# Binder edits at the interface with ribosomal protein bL25

The target was large ribosomal subunit protein bL25 from Pseudomonadota.

Target sequence: MSGTHIIDVQDRTEFGTRATRRLRTQGLIPAEVYGHGDNDHLSLNAREFTKQLRTPGFASAVVQLKSDKKNESALIQSVRRHPVSGDIIHVDFLRVSLSEEVAHAVPLHFVGAEKCPGVKAGGMFEPIRRELEIHAKVRDLPDFIEVDVSGMNLRDVIHVLDIPLPEGCKVVTDVNFTLCTVVGHGGPAGGGEEG

Starting binder: SKEAAEKAAKEIEKIFEEKGLSKKEIKEIFKVLEKADGDWNEALDYLKKLGLSKKEAEFIVDNYAHPLGYKAMKEMAKKYQ

A model of the two together, with the target as the first chain:
Amino acid sequence: MSGTHIIDVQDRTEFGTRATRRLRTQGLIPAEVYGHGDNDHLSLNAREFTKQLRTPGFASAVVQLKSDKKNESALIQSVRRHPVSGDIIHVDFLRVSLSEEVAHAVPLHFVGAEKCPGVKAGGMFEPIRRELEIHAKVRDLPDFIEVDVSGMNLRDVIHVLDIPLPEGCKVVTDVNFTLCTVVGHGGPAGGGEEG
Amino acid sequence: SKEAAEKAAKEIEKIFEEKGLSKKEIKEIFKVLEKADGDWNEALDYLKKLGLSKKEAEFIVDNYAHPLGYKAMKEMAKKYQ
């Protein structure tokens, strides 16, 4: 498939705590899809979905929900995990039109941290945000936003407005958030901890 | 990838040729795909009516539903305007 993410789903007719527990023992995850005026209750295969989530960019990508009666584009809105086992216990989807504009959280991929001057000088690269909420038409949504940090020195900060966004994407917020920094006590130059 | 999307568009064009579809039929396919806009059932039914297999119809829809596939297919569609 040319990068299309396909999720096989089934409609479910049983609800409540007992029914969802039964689904999970069968290797299924309960899910819901909303948007465009309808809510549907679905189930999907836990092993296959967990494997799909390991694909870079899958969680933020436009997916197709497929069953015998459905073929719809959607976004993954949330994935809930059991806090101890880490198993996926519930998924929410949002139906989308490809032409509509949405606000969606897109992961940040920081590249070059190990080789940046600040880390070589003994600092530590610290991501402050791992996702950035953007406005874009669904068809313009990227799988991730790459942030090149290879030039960062000790105590450098990269803010939202410092990074290039893909064509068609705008940041949701007006605030110029900090995305990442290089922290440390300072290298051979003695740092700057004293005021 | 962009390269994979362009390759898929060429494969789709080859499917159109192998099925002997006219320019008018191909133009109508793109209209149907654009109108679907995220609800693909009717587009799939239309493609099957034109003689495409389930696999061929799904391949076309899956690529049109993807942002990179969409861009490659819109570029290819210019040949049929």

All structures and effects on binding were computed rather than measured, each outcome reflecting a model's assessment of the predicted interface.

## Contacts with target S97–S99 and R139

The first candidate combined D37K, P67R and K71H. Binder D37 hydrogen-bonded to target L98 and S99, P67 grazed target R139 and L141, and K71 had no stable contact. The variant was predicted to bind less avidly than its parent sequence, the starting binder. It could not be placed reliably on the target. Losing the aspartate's hydrogen bonds may have contributed, but no edit was isolated.

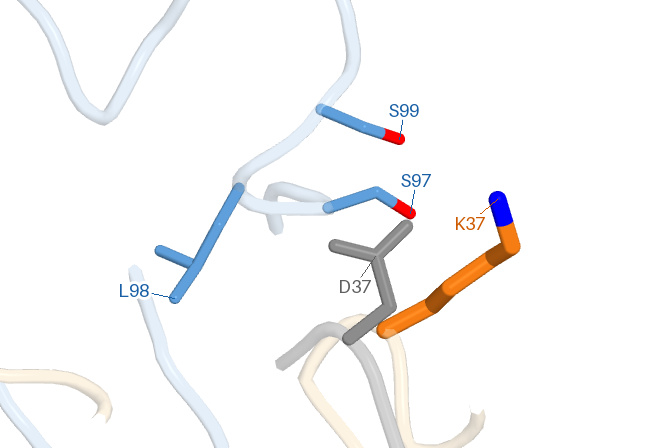
D37K overlaid on the parent pose near target S97, L98 and S99, with the old side chain gray, the new one orange and target residues blue. Each close-up shows one of several predicted models, with close polar atoms joined by dashes; the text counts only contacts that most of the models share.

Y70Q replaced a tyrosine that lay against target R139 and hydrogen-bonded to it. Once it was introduced, the modelled interaction weakened. The binding mode became uncertain, possibly because glutamine offers arginine no aromatic face to rest on.

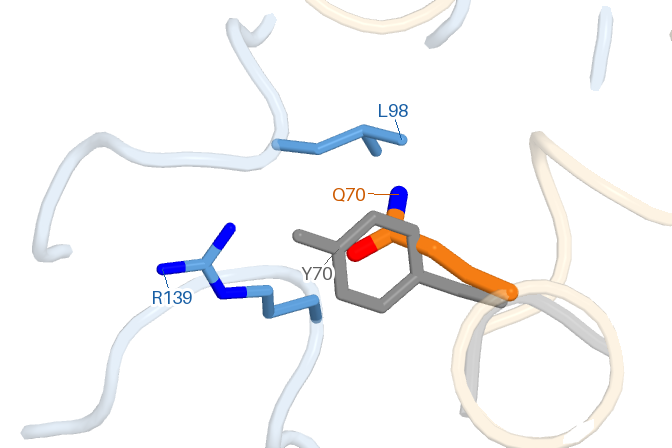
Y70Q overlaid on the parent pose near target L98 and R139.

## Around the target's N-terminus and Q64 strand

H66Q altered a loop residue that only brushed target G3 and T4. Its computed effect on binding was an improvement, and it was carried forward. Glutamine settled against target T4, perhaps fitting better than the rigid ring. Binder E58 gained a salt bridge to target K66, although polar contacts with target Q64 and R139 were lost.

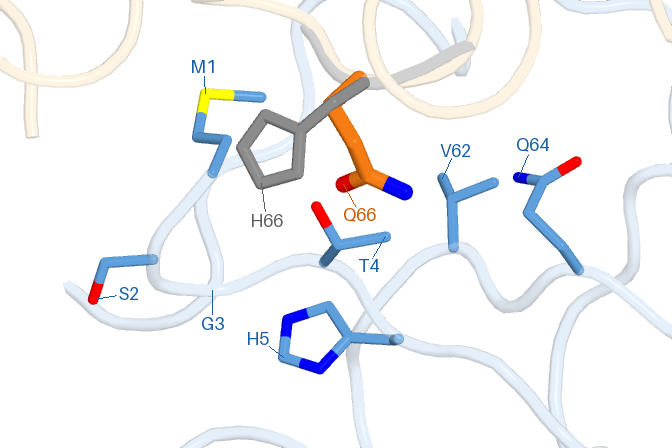
H66Q with target M1–H5, V62 and Q64.

D62F replaced an aspartate in binder helix 4 that touched target T4 and formed a salt bridge with target K66. The variant was predicted to bind more avidly and became the parent sequence. The ring lay against target I6 and Q64, suggesting that covering this surface was worth more than the charge pair. Binder Q66 also gained a hydrogen bond to the target V62 backbone.

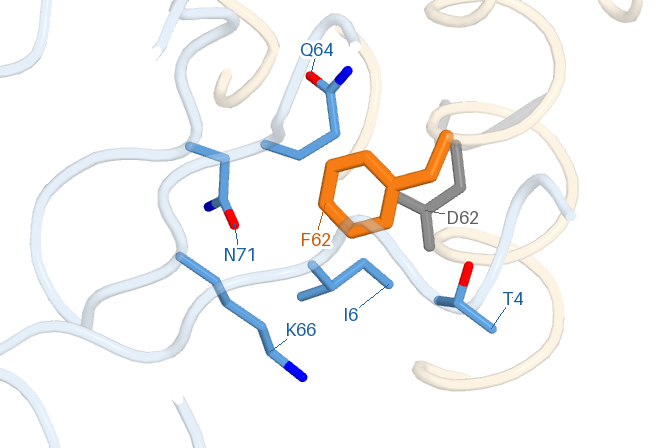
D62F with target T4, I6, Q64, K66 and N71.

K27R changed a helix 2 residue with no persistent target contact. With it in place, the predicted interaction was essentially unaltered, and the edit was not kept. Arginine preserved the charge and likewise found no steady partner.

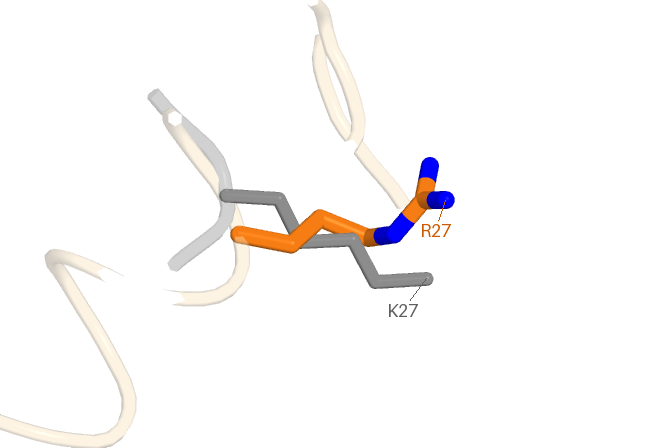
K27R, with no target residue near enough to draw.

P67N replaced a helix 5 proline resting on target V62, R139 and L141. Judged against the parent sequence, the predicted effect was an improvement, and the edit was retained. Asparagine only skimmed target G3, and salt bridges to target R139 disappeared. However, binder D37, F62 and Q66 gained contacts with target L98, K66 and H5, respectively. Removing proline's constraint may have let the interface resettle.

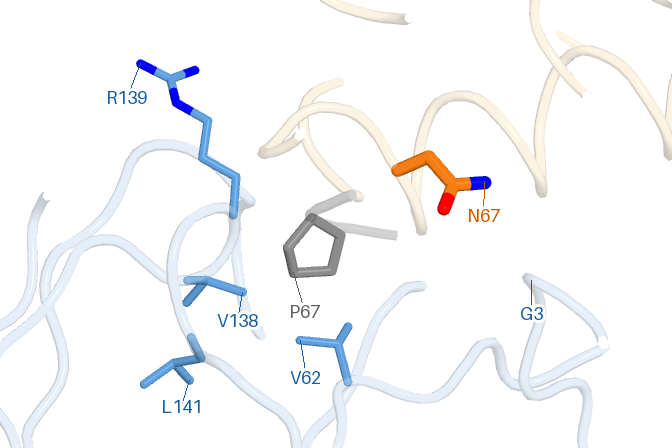
P67N with target G3, V62, V138, R139 and L141.

Q66A shortened the glutamine that lay along target T4 and H5 and hydrogen-bonded to target Q64 and the H5 and V62 backbones. The variant was expected to bind far less avidly than the parent sequence. Alanine still touched target H5, but its methyl group cannot form hydrogen bonds, a likely reason for the loss.

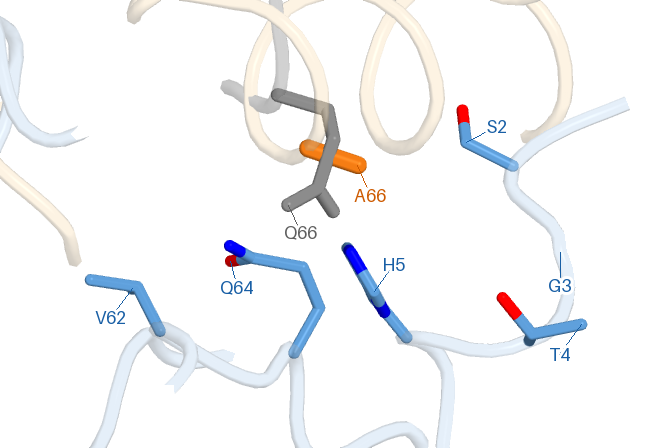
Q66A with target S2–H5, V62 and Q64.

## The interface periphery

K55E reversed a charge in helix 4, at a position without stable target contacts. Once it was introduced, the computed interaction weakened. Glutamate made no stable contact either, so the contacts left this result unexplained.

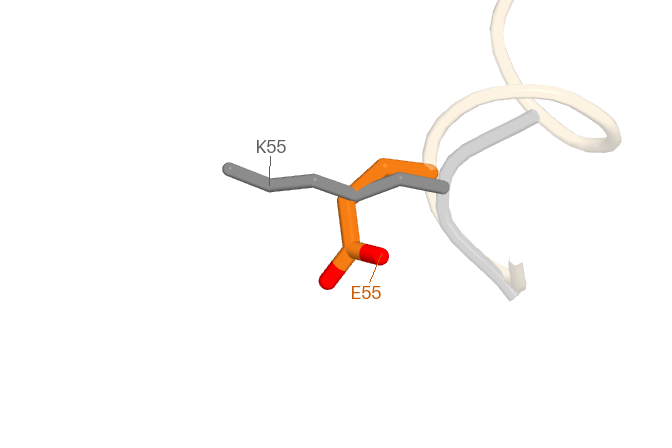
K55E, with no target residue near enough to draw.

D39E, E42K and M76L were tested together. Binder D39 lightly touched target N71, while the other two had no steady partner. The predicted effect was an improvement, and all three entered the parent sequence. They made no new contacts themselves, but the backbones of binder Y64 and A65 gained hydrogen bonds to target R139, while binder Q66 lost those to target H5 and Q64. The benefit was probably indirect and could not be assigned to one edit.

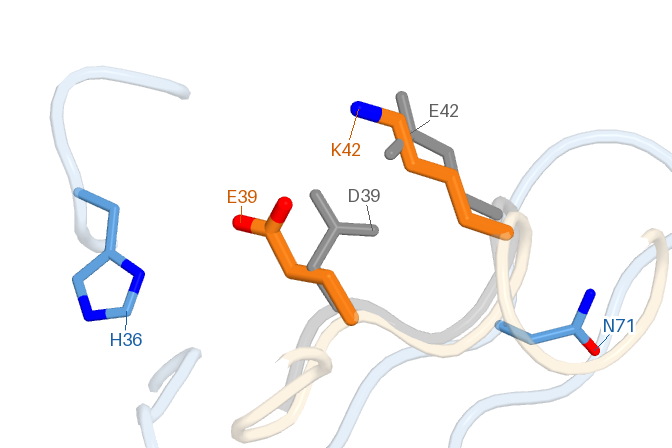
D39E and E42K with target H36 and N71.

## The face of binder helix 4

The next candidate carried K54Q, F59R and F62L. Binder K54 and F59 grazed target D68 and M1, respectively, whereas F62 covered target I6, Q64, K66 and N71. It was predicted to bind far less avidly than the parent sequence. No dependable binding mode emerged. Loss of the F62 ring was a plausible cause, though inseparable from the other edits.

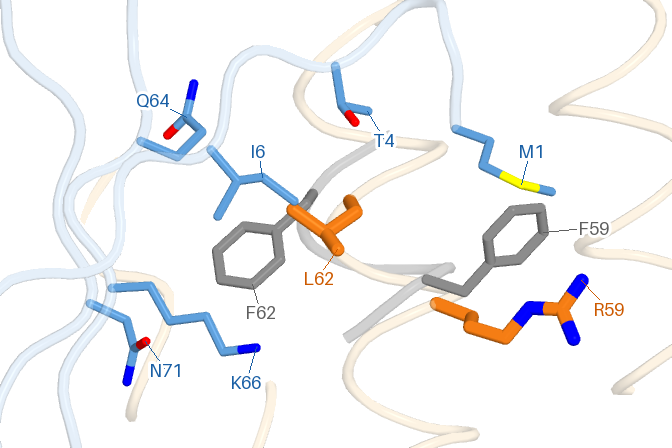
F62L and F59R overlaid on the parent pose near target M1, T4, I6, Q64, K66 and N71.

Y64K replaced a tyrosine whose backbone hydrogen-bonded to target R139. With lysine present, the modelled interaction weakened sharply. That bond vanished, as did those from binder A65 to target R139 and binder N67 to target V138. The ring may have helped position this segment, and a positive charge near the arginine may have added a penalty.

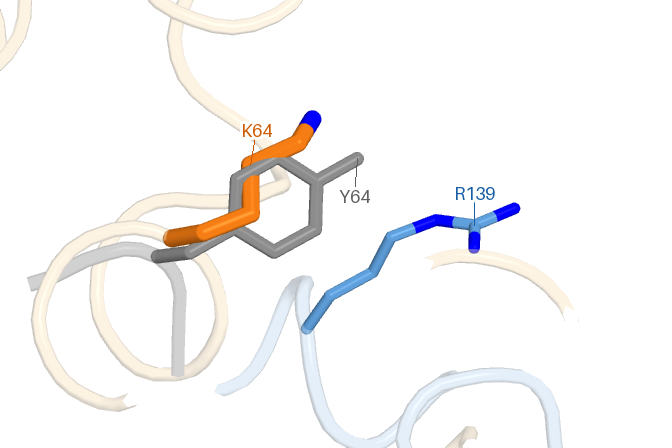
Y64K with target R139.

## Along target K69–S73

G38Q added a side chain to a loop glycine that paired, backbone to backbone, with target S73. The computed effect was a large reduction in binding. The binder's placement became unreliable, suggesting that this close approach required glycine's small size or unusual backbone freedom.

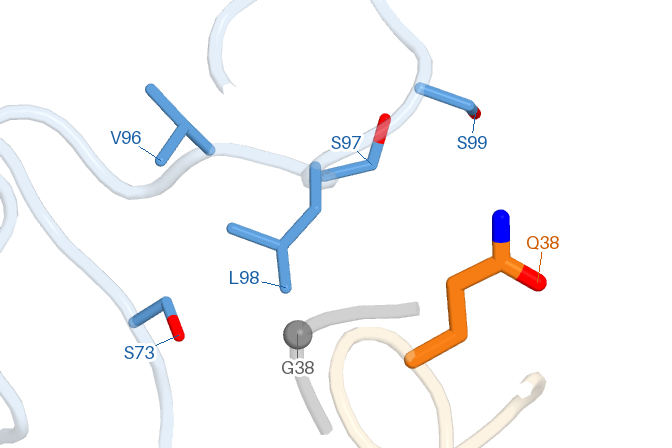
G38Q overlaid on the parent pose near target S73 and V96–S99.

N41D changed a helix 3 asparagine that hydrogen-bonded to target N71 and the K69 backbone. The variant was predicted to bind less avidly than the parent sequence. Aspartate kept bonds to target N71 and touched K70, but lost the K69 bond, plausibly because a carboxylate cannot donate to a backbone carbonyl. Bonds to target V138 and R139 were also lost elsewhere.

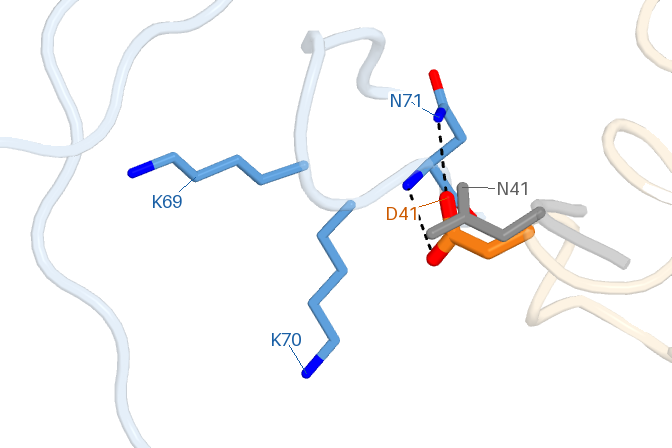
N41D with target K69, K70 and N71.

## Between the target's N-terminus and V138–L141

Q66E placed a charge where glutamine contacted target T4 and H5 and bonded to the V62 backbone. Once it was introduced, the predicted interaction weakened greatly. No reliable complex was obtained. Because glutamate has nearly the same shape, the missing amide donor or the added charge was probably responsible.

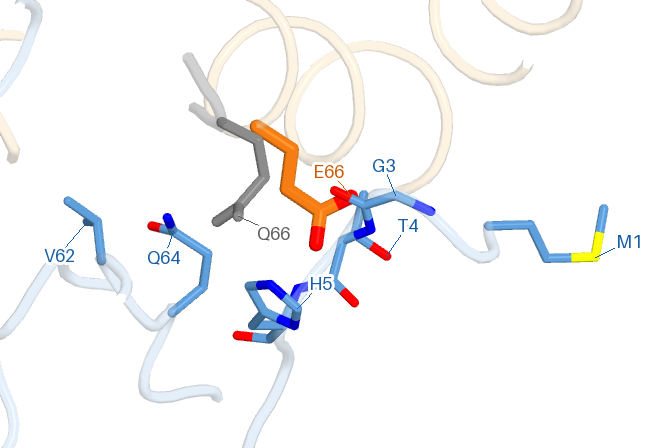
Q66E overlaid on the parent pose near target T4, H5, V62 and Q64.

N41D was then combined with L44F and A65I. Binder N41 and L44 both contacted target N71, while A65 sat against target Q64 and made backbone hydrogen bonds to it and to target R139. The modelled effect was a large reduction in binding, with no trustworthy pose. N41D alone had cost less, so crowding by one or both larger side chains may have contributed.

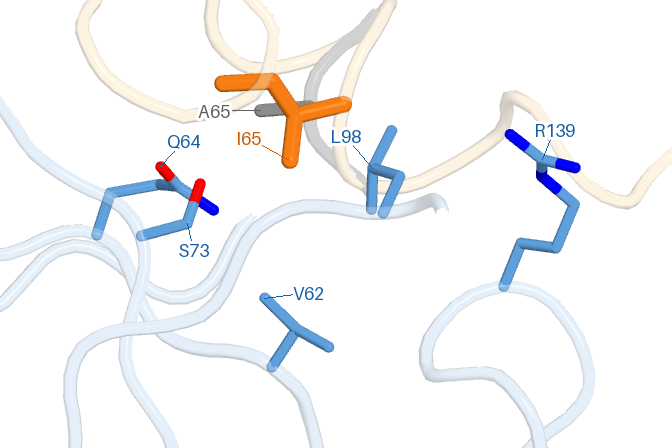
A65I with target V62, Q64, S73, L98 and R139.

A65P changed only that alanine beside target Q64 and R139. The variant was expected to bind far less avidly than the parent sequence. Proline touched target L98 instead, and neighbouring binder residues lost hydrogen bonds to target V138 and R139. Lacking a backbone NH, proline probably disrupted the end of helix 4.

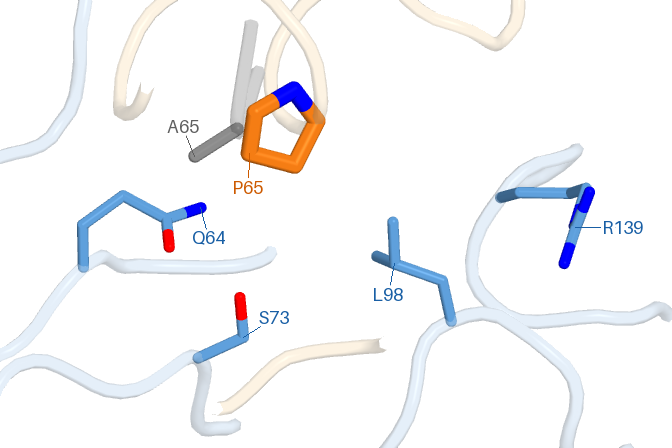
A65P with target Q64, S73, L98 and R139.

Another candidate combined L44V, N67R and Y70H. Binder L44 rested on target N71 and Y70 on target R139, while N67 by now hydrogen-bonded to the backbones of target V138, R139 and L141. With these edits, the computed interaction weakened severely. The pose was unresolved, and any of the three could have removed a useful contact.

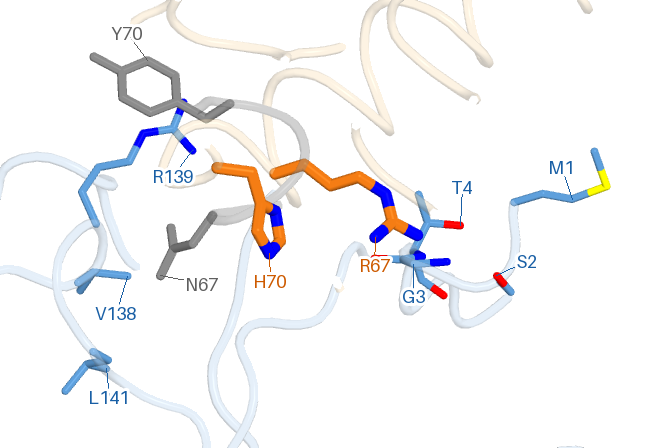
N67R and Y70H overlaid on the parent pose near target M1–T4, V138, R139 and L141.

Y64S put a small polar residue in place of the tyrosine whose backbone bonded to target R139. Against the parent sequence, its predicted effect was a reduction in binding. Serine had no lasting contact, and binder A65 and N67 also lost bonds to target R139. As with lysine, this suggested that tyrosine supported the local backbone geometry.

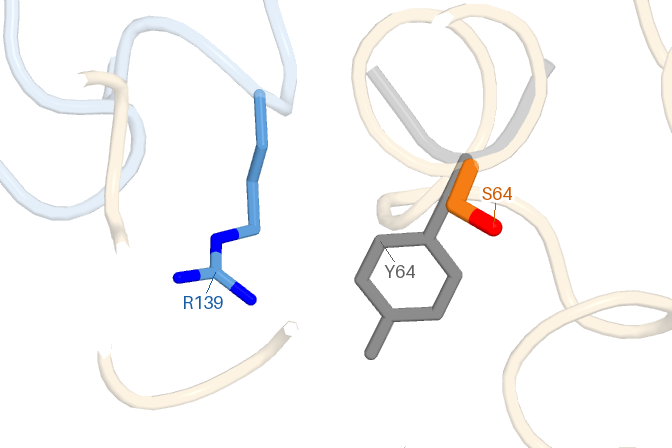
Y64S with target R139.

## The interface as a whole

The best design carried D39E, E42K, D62F, H66Q, P67N and M76L. Its interface was confidently modelled, and it was predicted to bind far more avidly than the starting binder.

Final binder: SKEAAEKAAKEIEKIFEEKGLSKKEIKEIFKVLEKADGEWNKALDYLKKLGLSKKEAEFIVFNYAQNLGYKAMKELAKKYQ

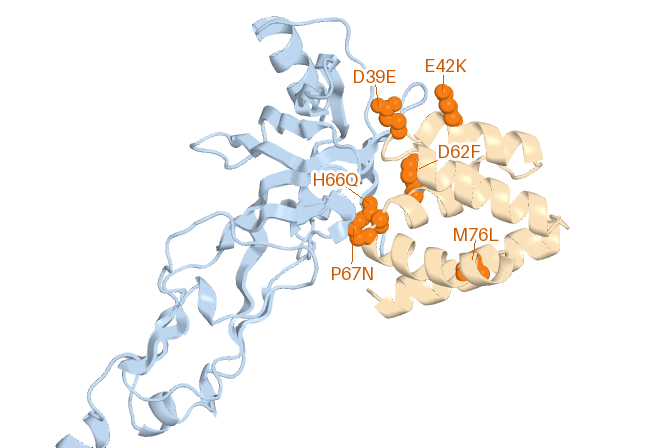
The final complex, with the target pale blue, the binder pale orange and side chains that differ from the start as orange spheres.

The predictions favored phenylalanine at binder position 62 to cover target I6 and Q64, beside an acidic residue at 58 paired with target K66. They favored neutral amides that can bond to the target backbone: binder N41 at target K69 and N71, binder Q66 at target V62, and binder N67 at target V138, R139 and L141. Tyrosine was preferred at binder positions 64 and 70, around target R139, and glycine at 38 and alanine at 65 suited sites where the binder's own backbone made the bonds.

Binder D37 engaged target S97–S99, and binder W40 and L44 lay against target N71, with W40 also bonding to target Q64 and S73, although none of these three was edited alone. The predictions argued against acids at binder positions 41, 55 and 66, shortening Q66, glutamine at 38, proline at 65, and removing the rings at 64 or 70.